# Substitutions in a minibinder against the toxin RelE

The target was RelE from Campylobacterales, the toxin of a toxin–antitoxin addiction module. The binding site spanned several strands and the neighboring helices and loops, mixing hydrophobic patches with charged side chains. The binder was a helical miniprotein of 74 residues that met this surface mainly with its second and third helices.

Target sequence: MKDTDTFNKAVKKLKKRFRNIEKDYLAFLDSIQTDEDLGIYLGEGIYKTRIANTDKQGGKSGGYRLISYLKLIDNELYLMYIYDKSDFENVSEHDIDSLIISSLKS

Starting binder sequence: SLEKIIEMLGSFNERDKKLAYFFFGDILEVKEEQARKRGEKGLSEEEIEKYLEIAVKLAMSLREPLKEEEKKNQ

Structure prediction before any mutation:
Amino acid sequence: MKDTDTFNKAVKKLKKRFRNIEKDYLAFLDSIQTDEDLGIYLGEGIYKTRIANTDKQGGKSGGYRLISYLKLIDNELYLMYIYDKSDFENVSEHDIDSLIISSLKS
Amino acid sequence: SLEKIIEMLGSFNERDKKLAYFFFGDILEVKEEQARKRGEKGLSEEEIEKYLEIAVKLAMSLREPLKEEEKKNQ
């Protein structure tokens, strides 16, 4: 498993609201045995995965969304991006432009 | 505008389009529920176009990181 700068920035931002995000995605990574565990295949090695968010009550109806890349040559999973649907509750065009800039620079 | 959105989508491969559509679905689900809680019928055409543009921009932000990892695969 390899994390990316884009993923790490997304985690840092989400951690301000969800203190247990690292525990949650690491527990998910420890549970992976096959590529079927990665969720929805988007093509070109890219998967969209739901991860339980233990900071939310009531079970796992929403959870985080993980975007990952499975590099088949070395069977290595790269963590590309992570978000929660609640990130979109106050989304505006201006906020997304800021997110795009932040995601592209370290 | 819709023309700007179409131009951006025209530069996307199938993976990027799918990624944008998944972001779009998540945004719409949240925003439609908010509208419903306010007693509204749903989202206007203008709102839907705005959220599509946001989804496309978010997918575009992941385009370069994904290409960088693909290059390392070679």
């Amino acid at each position: 498993m390899k994390d990316t700068d884009t993923f790490n920035k997304a985690v840092k931002k989400l951690k301000k609201r969800f203190r247990n995000i690292e525990k949650d995605y690491l527990a998910f990574l420890d549970s992976i045995q096959t590529d079927e565990d990665l969720g929805i295949y988007l093509g070109e090695g890219i998967y969209k995965t739901r991860i339980a968010n233990t900071d939310k009550q009531g079970g796992k109806s929403g959870g985080y969304r993980l975007i990952s890349y499975l590099k088949l040559i070395d069977n290595e999973l790269y963590l590309m991006y992570i978000y929660d649907k609640s990130d979109f509750e106050n989304v505006s065009e201006h906020d997304i432009d800021s997110l795009i800039i932040s995601s592209l620079k370290s | 505008s819709l023309e700007k959105i179409i131009e951006m989508l025209g530069s996307f491969n199938e993976r990027d389009k799918k990624l944008a559509y998944f972001f779009f679905g998540d945004i719409l689900e949240v925003k439609e529920e908010q509208a419903r809680k306010r007693g509204e019928k749903g989202l206007s055409e203008e709102e839907i176009e705005k959220y599509l543009e946001i989804a496309v921009k978010l997918a575009m932000s992941l385009r370069e990181p994904l290409k960088e990892e693909e290059k390392k695969n070679q």

A script chose the substitutions and built each candidate from the best design so far. All structures and outcomes were computed by structure prediction; none was measured in an experiment.

## 1. Asn13 to Phe, Lys18 to Val, Val30 to Gln

Changing Asn13 to Phe, Lys18 to Val and Val30 to Gln gave a poorer predicted binder than the starting design, which was retained. Originally, binder loop residue Asn13 hydrogen-bonded to target Glu44, while on helix 2, Lys18 lay against target Leu42 and Val30 against target Lys85 and Glu89. The candidate could not be placed reliably, so its contacts offered no explanation.

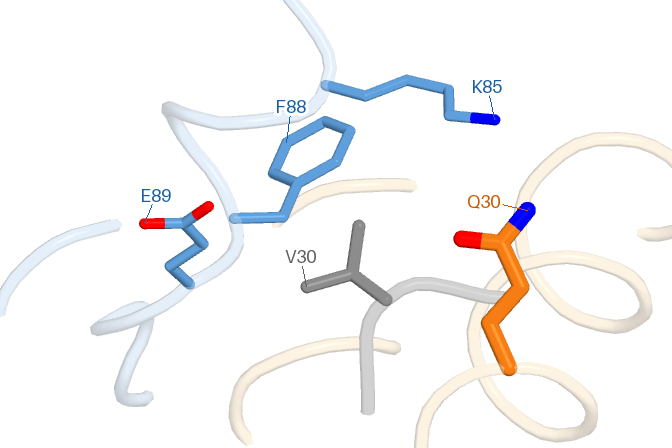
Val30 to Gln, overlaid on the earlier design's pose, with the old side chain in gray, the new one in orange and target Lys85, Phe88 and Glu89 in blue. These views use one predicted model apiece and draw its polar contacts as dashes; the discussion ignores those that don't recur across predictions.

## 2. Phe22 to Ser, Glu68 to Lys

Phe22 to Ser with Glu68 to Lys was predicted to be beneficial, and both were carried forward. On binder helix 2, Phe22 had covered target Ile40, Leu42 and Lys48. Serine instead hydrogen-bonded to that lysine through both side chain and backbone, suggesting that a small polar residue suited the spot. Binder Lys68, on helix 3, only grazed target Asp5, though its effect was not tested separately.

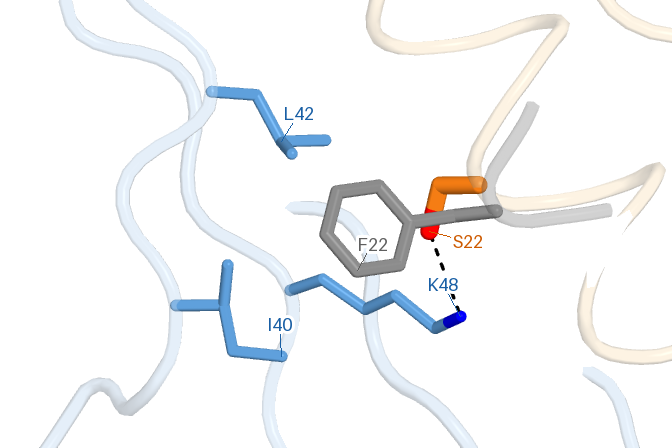
Phe22 to Ser beside target Ile40, Leu42 and Lys48.

## 3. Ser22 to Tyr, Gln34 to Arg

Ser22 to Tyr and Gln34 to Arg were together predicted to destabilize the complex and were dropped. Tyrosine restored the aromatic packing against target Ile40, Leu42 and Lys48 but gave up the hydrogen bonds to the lysine. Farther along binder helix 2, Arg34 kept glutamine's bond to the backbone of target Glu89, with less packing. The result fitted a preference for serine over a ring at position 22.

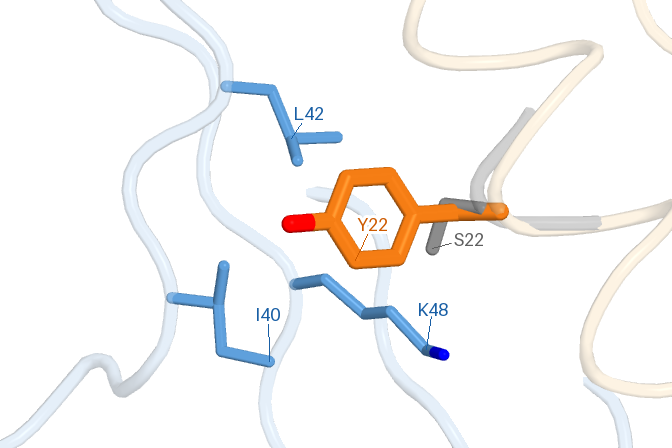
Ser22 to Tyr beside target Ile40, Leu42 and Lys48.

## 4. Phe23 to Arg, Lys50 to Tyr, Leu66 to Tyr, Glu70 to Phe

The candidate carrying Phe23 to Arg, Lys50 to Tyr, Leu66 to Tyr and Glu70 to Phe was a much poorer predicted binder and was discarded. Binder Phe23 had contacted target Tyr83. On helix 3, Leu66 had met target Ile46 and Met80, Glu70 had met target Tyr69, and Lys50 had lacked a steady partner. Replacing an interface ring with a charge may have been costly, but no dependable pose emerged to show it.

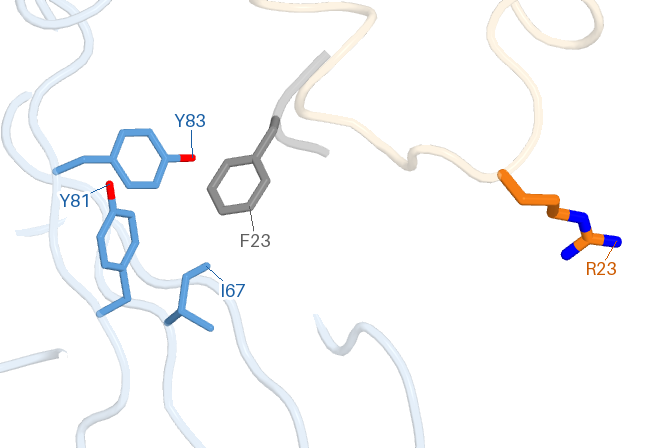
Phe23 to Arg, overlaid on the earlier design's pose, with target Ile67, Tyr81 and Tyr83.

## 5. Lys57 to Glu, Leu58 to Met, Pro65 to Ile, Glu69 to Ile

Together, Lys57 to Glu, Leu58 to Met, Pro65 to Ile and Glu69 to Ile were predicted to stabilize the complex, and this became the best design so far. All lay on binder helix 3. Glu57 stayed against target Ile96, while Met58 kept target Phe88 and traded Tyr81 for Ile100. Ile65 settled onto target Thr6 and Met80, which proline had scarcely reached. Ile69 retained target Tyr69 and Tyr78 but lost glutamate's other contacts.

Removing a proline from a helix and adding nonpolar surface were plausible benefits, although no single substitution could be credited.

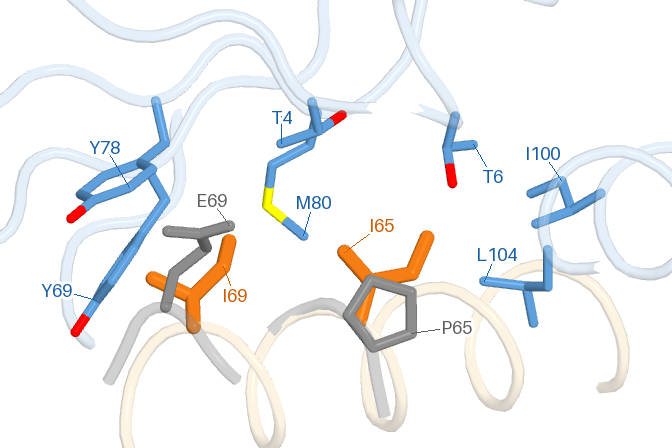
Glu69 to Ile and Pro65 to Ile with target residues including Thr6, Tyr69, Tyr78 and Met80.

## 6. Asn13 to Arg, Gln34 to His, Tyr51 to Ile, Asn73 to Tyr

Asn13 to Arg, Gln34 to His, Tyr51 to Ile and Asn73 to Tyr were predicted to be deleterious as a set and were not kept. In the binder's loops, Arg13 formed a salt bridge with target Glu44, and Tyr73 exchanged hydrogen bonds to target Asp74 and Tyr78 for contacts with target Lys2, Lys71 and Tyr78. His34 lost target Glu89 and Ile51 lost target Val91, which may have outweighed the new charge pair.

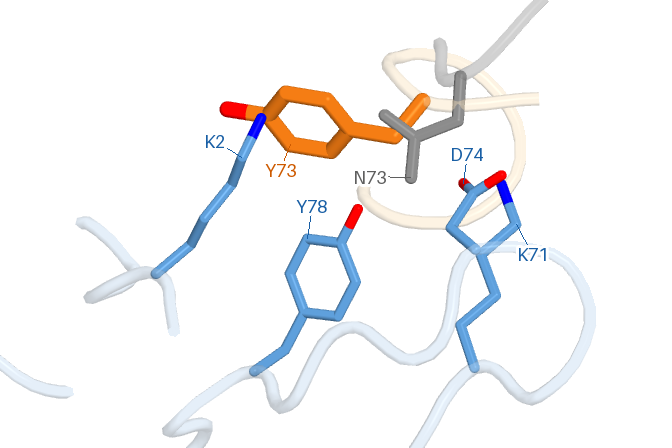
Asn73 to Tyr with target Lys2, Lys71, Asp74 and Tyr78.

## 7. Arg15 to Gln, Phe23 to Ile, Lys31 to Leu

Combining Arg15 to Gln, Phe23 to Ile and Lys31 to Leu was predicted to destabilize the complex greatly, so the candidate was set aside. Gln15 lacked the salt bridge to target Glu44, Ile23 lost close packing with target Ile67 and Tyr83, and Leu31 could not replace lysine's hydrogen bonds to the target backbone at Phe88 and Glu89. The binder shifted, perhaps because helix 2 had loosened along its length.

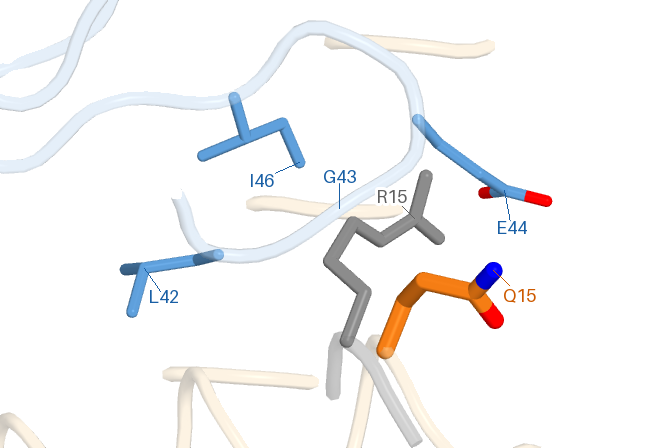
Arg15 to Gln with target Leu42, Gly43, Glu44 and Ile46.

## 8. Phe23 to Ile, Val30 to Ala, Lys50 to Thr, Met58 to Glu

Phe23 to Ile, Val30 to Ala, Lys50 to Thr and Met58 to Glu made a poorer predicted binder, and none was retained. Ile23 again made only glancing contacts, and Ala30 kept just target Lys85. Glu58 left target Phe88 and bonded to the backbone of target Ile100 and Ile101, while Thr50 reached target Glu93 and Ile96. Those additions apparently did not offset the thinner packing around the target's aromatic rings.

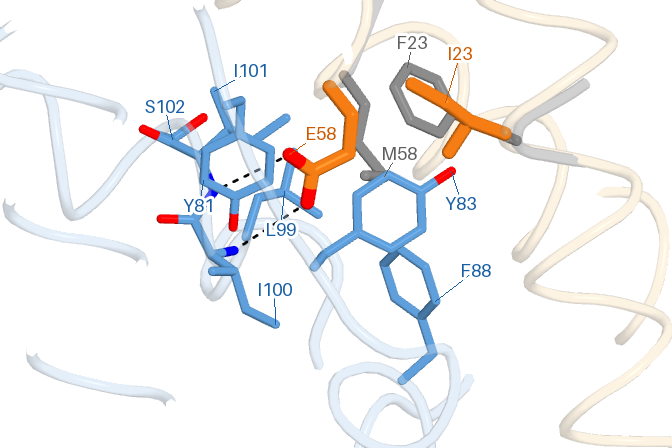
Met58 to Glu and Phe23 to Ile with target residues including Tyr83, Phe88, Ile100 and Ile101.

## 9. Asp26 to Tyr, Ser61 to Thr

Asp26 to Tyr with Ser61 to Thr was predicted to be strongly deleterious and was rejected. On binder helix 2, Asp26 had formed salt bridges with target Lys48 and Arg65 and a hydrogen bond with target Tyr83. Ser61 had rested against target Leu104. A bulky neutral ring could not reproduce the charged network, making it the likelier cause, but the candidate's placement was too uncertain to interpret.

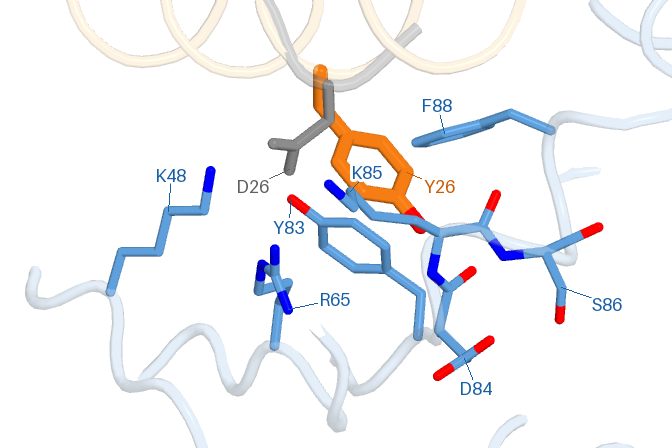
Asp26 to Tyr, overlaid on the earlier design's pose, with target residues including Lys48, Arg65, Tyr83 and Phe88.

## 10. Gln34 to Arg, Glu53 to Phe, Met58 to Leu

With Gln34 to Arg, Glu53 to Phe and Met58 to Leu, the candidate was a poorer predicted binder, leaving the best design so far unchanged. Arg34 still bonded to the backbone of target Glu89. Phe53 lost glutamate's contact with target Ile96, so greater hydrophobicity brought no packing there. Leu58 touched target Phe88 but not Ile100, suggesting that methionine's longer, flexible chain spanned the two more readily.

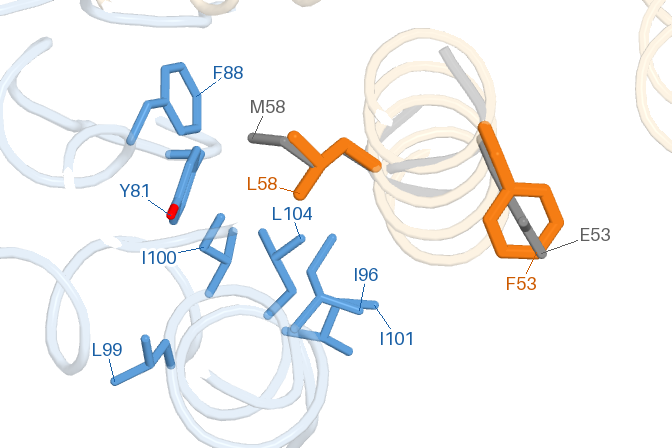
Met58 to Leu and Glu53 to Phe with target residues including Phe88, Ile96 and Ile100.

## 11. Arg15 to Pro, Lys18 to Thr, Met58 to Gly, Asn73 to Gly

The combination of Arg15 to Pro, Lys18 to Thr, Met58 to Gly and Asn73 to Gly was predicted to be deleterious and went no further. Thr18 still met target Leu42, but Pro15 lost the salt bridge to target Glu44. Gly58 gave up target Phe88 and Ile100, and Gly73 lost the hydrogen bonds to target Asp74 and Tyr78. Proline and glycine can also weaken helices, which may have added to the cost.

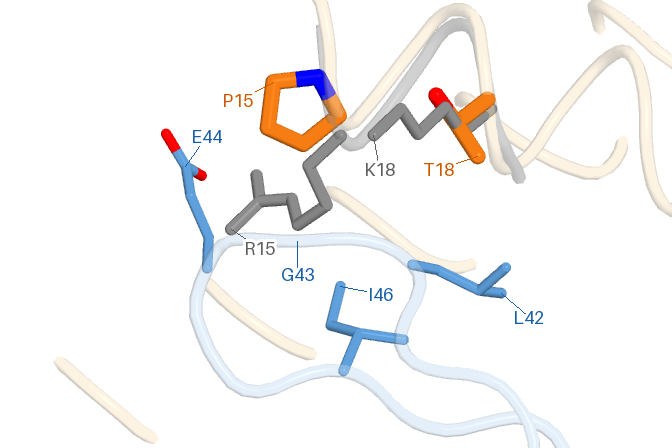
Arg15 to Pro and Lys18 to Thr with target Leu42, Gly43, Glu44 and Ile46.

## 12. Met58 to Gln, Ser61 to Ala, Leu66 to Ile

Met58 to Gln, Ser61 to Ala and Leu66 to Ile were jointly predicted to destabilize the complex and were dropped. Gln58 held target Ile100 but lost Phe88, Ala61 only brushed target Leu104, and Ile66 kept target Ile46 and Tyr69 without Met80. Glutamine resembles methionine in length, so its polar tip may have fitted this nonpolar patch less well.

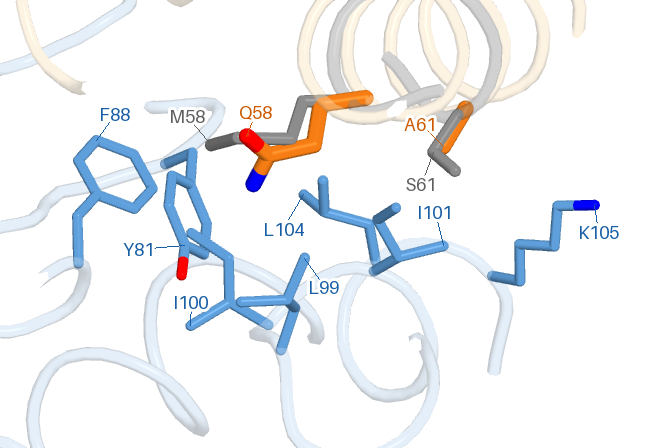
Met58 to Gln and Ser61 to Ala with target residues including Phe88, Ile100 and Leu104.

## 13. Phe23 to Val, Leu62 to Gly

Changing Phe23 to Val and Leu62 to Gly produced a poorer predicted binder, which was not kept. From different binder helices, both original residues had converged on target Ile67, with Phe23 also meeting target Tyr83 and Leu62 meeting target Met80. Their replacements made only faint contacts, probably leaving this hydrophobic stretch underfilled. A new salt bridge between binder Glu70 and target Lys71 did not compensate.

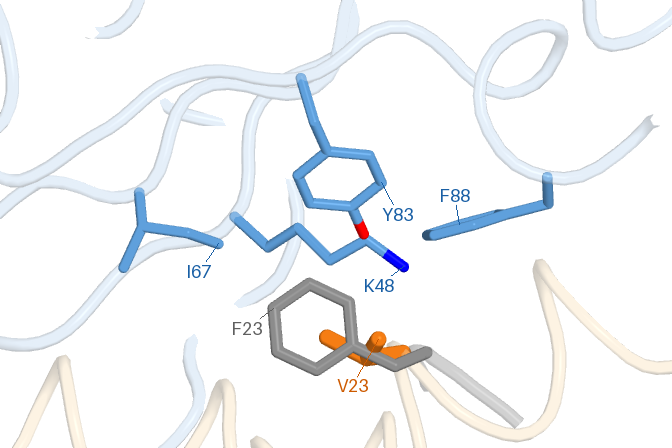
Phe23 to Val with target Lys48, Ile67, Tyr83 and Phe88.

## 14. Asp26 to Trp, Ile69 to Tyr

Asp26 to Trp and Ile69 to Tyr gave a far poorer predicted binder and were discarded. Tryptophan removed the charge that had paired with target Lys48 and Arg65, and tyrosine enlarged a side chain that had fitted against target Tyr69 and Tyr78. No trustworthy arrangement of the complex was found, but the outcome echoed candidate 9, which also put a ring at binder position 26.

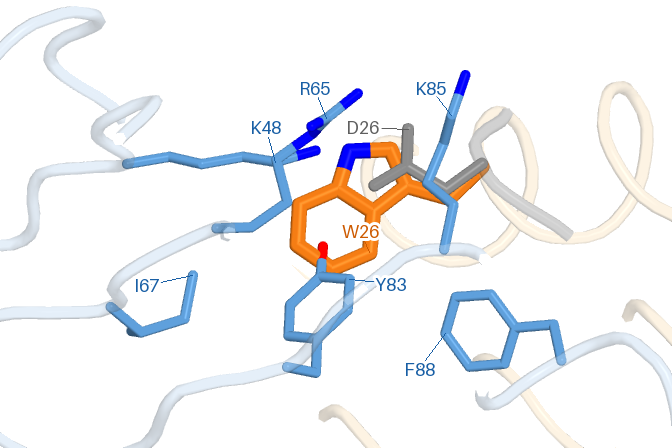
Asp26 to Trp, overlaid on the earlier design's pose, with target residues including Lys48, Arg65 and Tyr83.

## 15. Lys50 to Ala, Val56 to Ala, Leu66 to Ala

Lys50 to Ala, Val56 to Ala and Leu66 to Ala were predicted to be beneficial together, and all entered the best design so far. On binder helix 3, Ala50 gained contact with target Glu93, position 56 remained without a steady partner, and Ala66 kept target Tyr69 while losing Ile46 and Met80.

These local changes did not readily explain the gain. Alanine favors helices and may have let the binder settle more closely: on helix 2, Arg15 gained a hydrogen bond to the backbone of target Glu44, and Glu29 and Lys31 gained packing with target Lys85 and Val91, respectively.

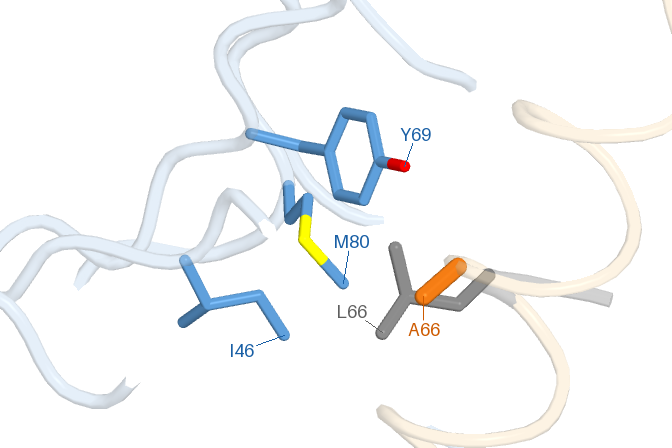
Leu66 to Ala with target Ile46, Tyr69 and Met80.

## 16. Leu19 to Ile, Lys31 to Gly, Ile54 to Gln

Leu19 to Ile, Lys31 to Gly and Ile54 to Gln were predicted to destabilize the complex severely and were rejected. Ile19 kept target Leu42 but lost Ile67, and Gln54 kept target Ile96 but lost Ile101. Gly31 made none of lysine's hydrogen bonds to the target backbone at Phe88, Glu89 and Val91. As in candidate 7, the binder moved, consistent with an anchoring role for Lys31.

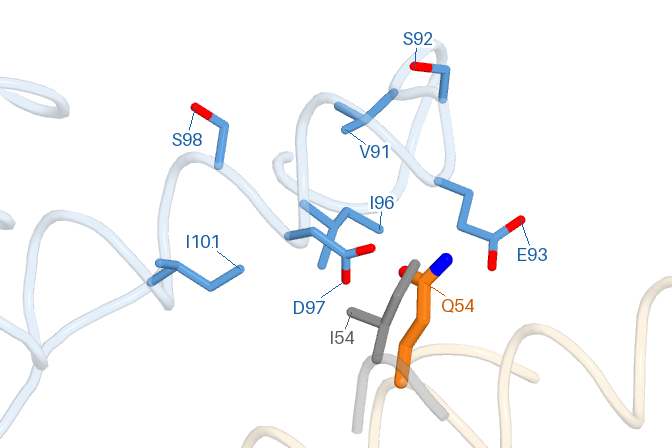
Ile54 to Gln with target residues including Val91, Glu93, Ile96 and Ile101.

## 17. Arg15 to Leu, Ile27 to Val, Glu53 to Asp

The set of Arg15 to Leu, Ile27 to Val and Glu53 to Asp was predicted to be highly deleterious and was not adopted. Leu15 lay against the same target residues as arginine but lost the salt bridge and hydrogen bond to target Glu44, and binder Asn13 lost its bond there too. Val27 retained target Phe88, while Asp53 no longer reached target Ile96. Packing alone seemed unable to replace arginine's polar interactions.

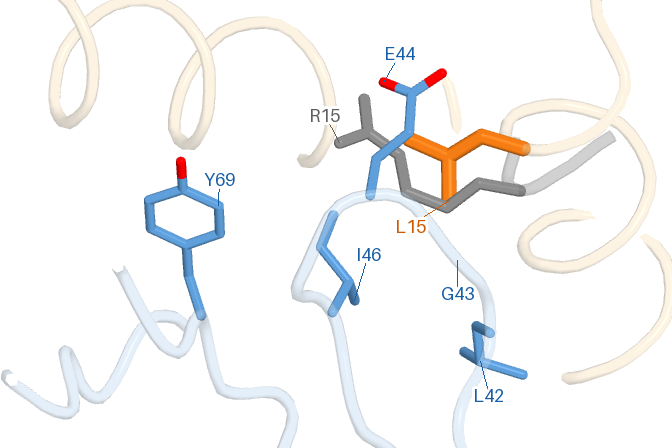
Arg15 to Leu with target Leu42, Gly43, Glu44, Ile46 and Tyr69.

## 18. Asp26 to Leu, Ile65 to Phe

Pairing Asp26 to Leu with Ile65 to Phe yielded a much poorer predicted binder, and neither was kept. Leucine is near aspartate in size but cannot form salt bridges with target Lys48 and Arg65, which suggested that charge mattered at this position. Phenylalanine might also have crowded target Thr6 and Met80, where isoleucine had fitted. Without a reliable pose, neither idea could be checked.

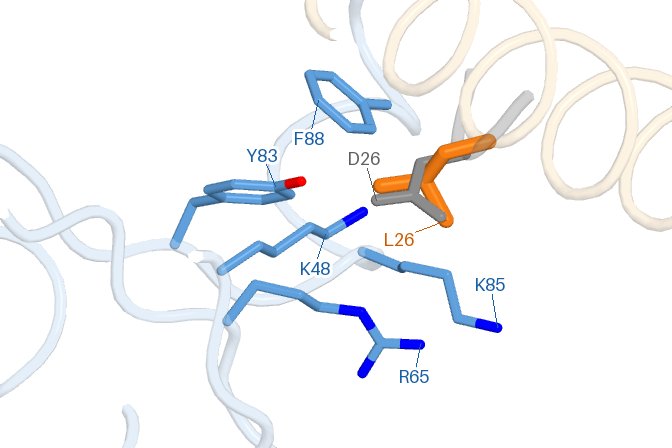
Asp26 to Leu, overlaid on the earlier design's pose, with target Lys48, Arg65, Tyr83, Lys85 and Phe88.

## The resulting design

Candidate 15 was the best overall, a far better predicted binder than the starting design, with a confidently modelled interface. It carried Phe22 to Ser, Lys50 to Ala, Val56 to Ala, Lys57 to Glu, Leu58 to Met, Pro65 to Ile, Leu66 to Ala, Glu68 to Lys and Glu69 to Ile.

Final binder sequence: SLEKIIEMLGSFNERDKKLAYSFFGDILEVKEEQARKRGEKGLSEEEIEAYLEIAAEMAMSLREIAKKIEKKNQ

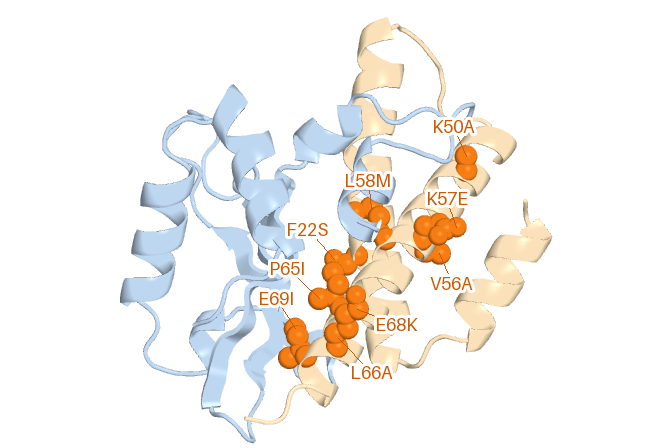
The whole final complex, with the target in pale blue, the binder in pale orange and side chains that differ from the start as orange spheres.

## What the predictions favored

Because substitutions always came in groups, preferences at single positions remained inferences. On binder helix 2, the predictions favored polar anchors: an acidic Asp26 for target Lys48, Arg65 and Tyr83, a basic Arg15 for target Glu44, and a small hydroxyl-bearing Ser22 for target Lys48. Binder Lys31 and Gln34 supplied hydrogen-bond donors for the target backbone around Glu89.

They also favored well-filled hydrophobic contacts: binder Leu19, Phe23 and Leu62 around target Ile67, Ile54 against target Ile96 and Ile101, and a flexible Met58 spanning target Phe88, Ile100 and Leu104. Farther along helix 3, Ile65 and Ile69 covered target Met80, while alanine sufficed at binder positions 50, 56 and 66.

The predictions argued against aromatic rings at binder position 22, smaller side chains at 23 and 62, and polar ones at 54 and 58. Above all, they disfavored removing the charged anchors at 15, 26 and 31: every candidate that replaced Asp26 or Lys31 was a far poorer predicted binder.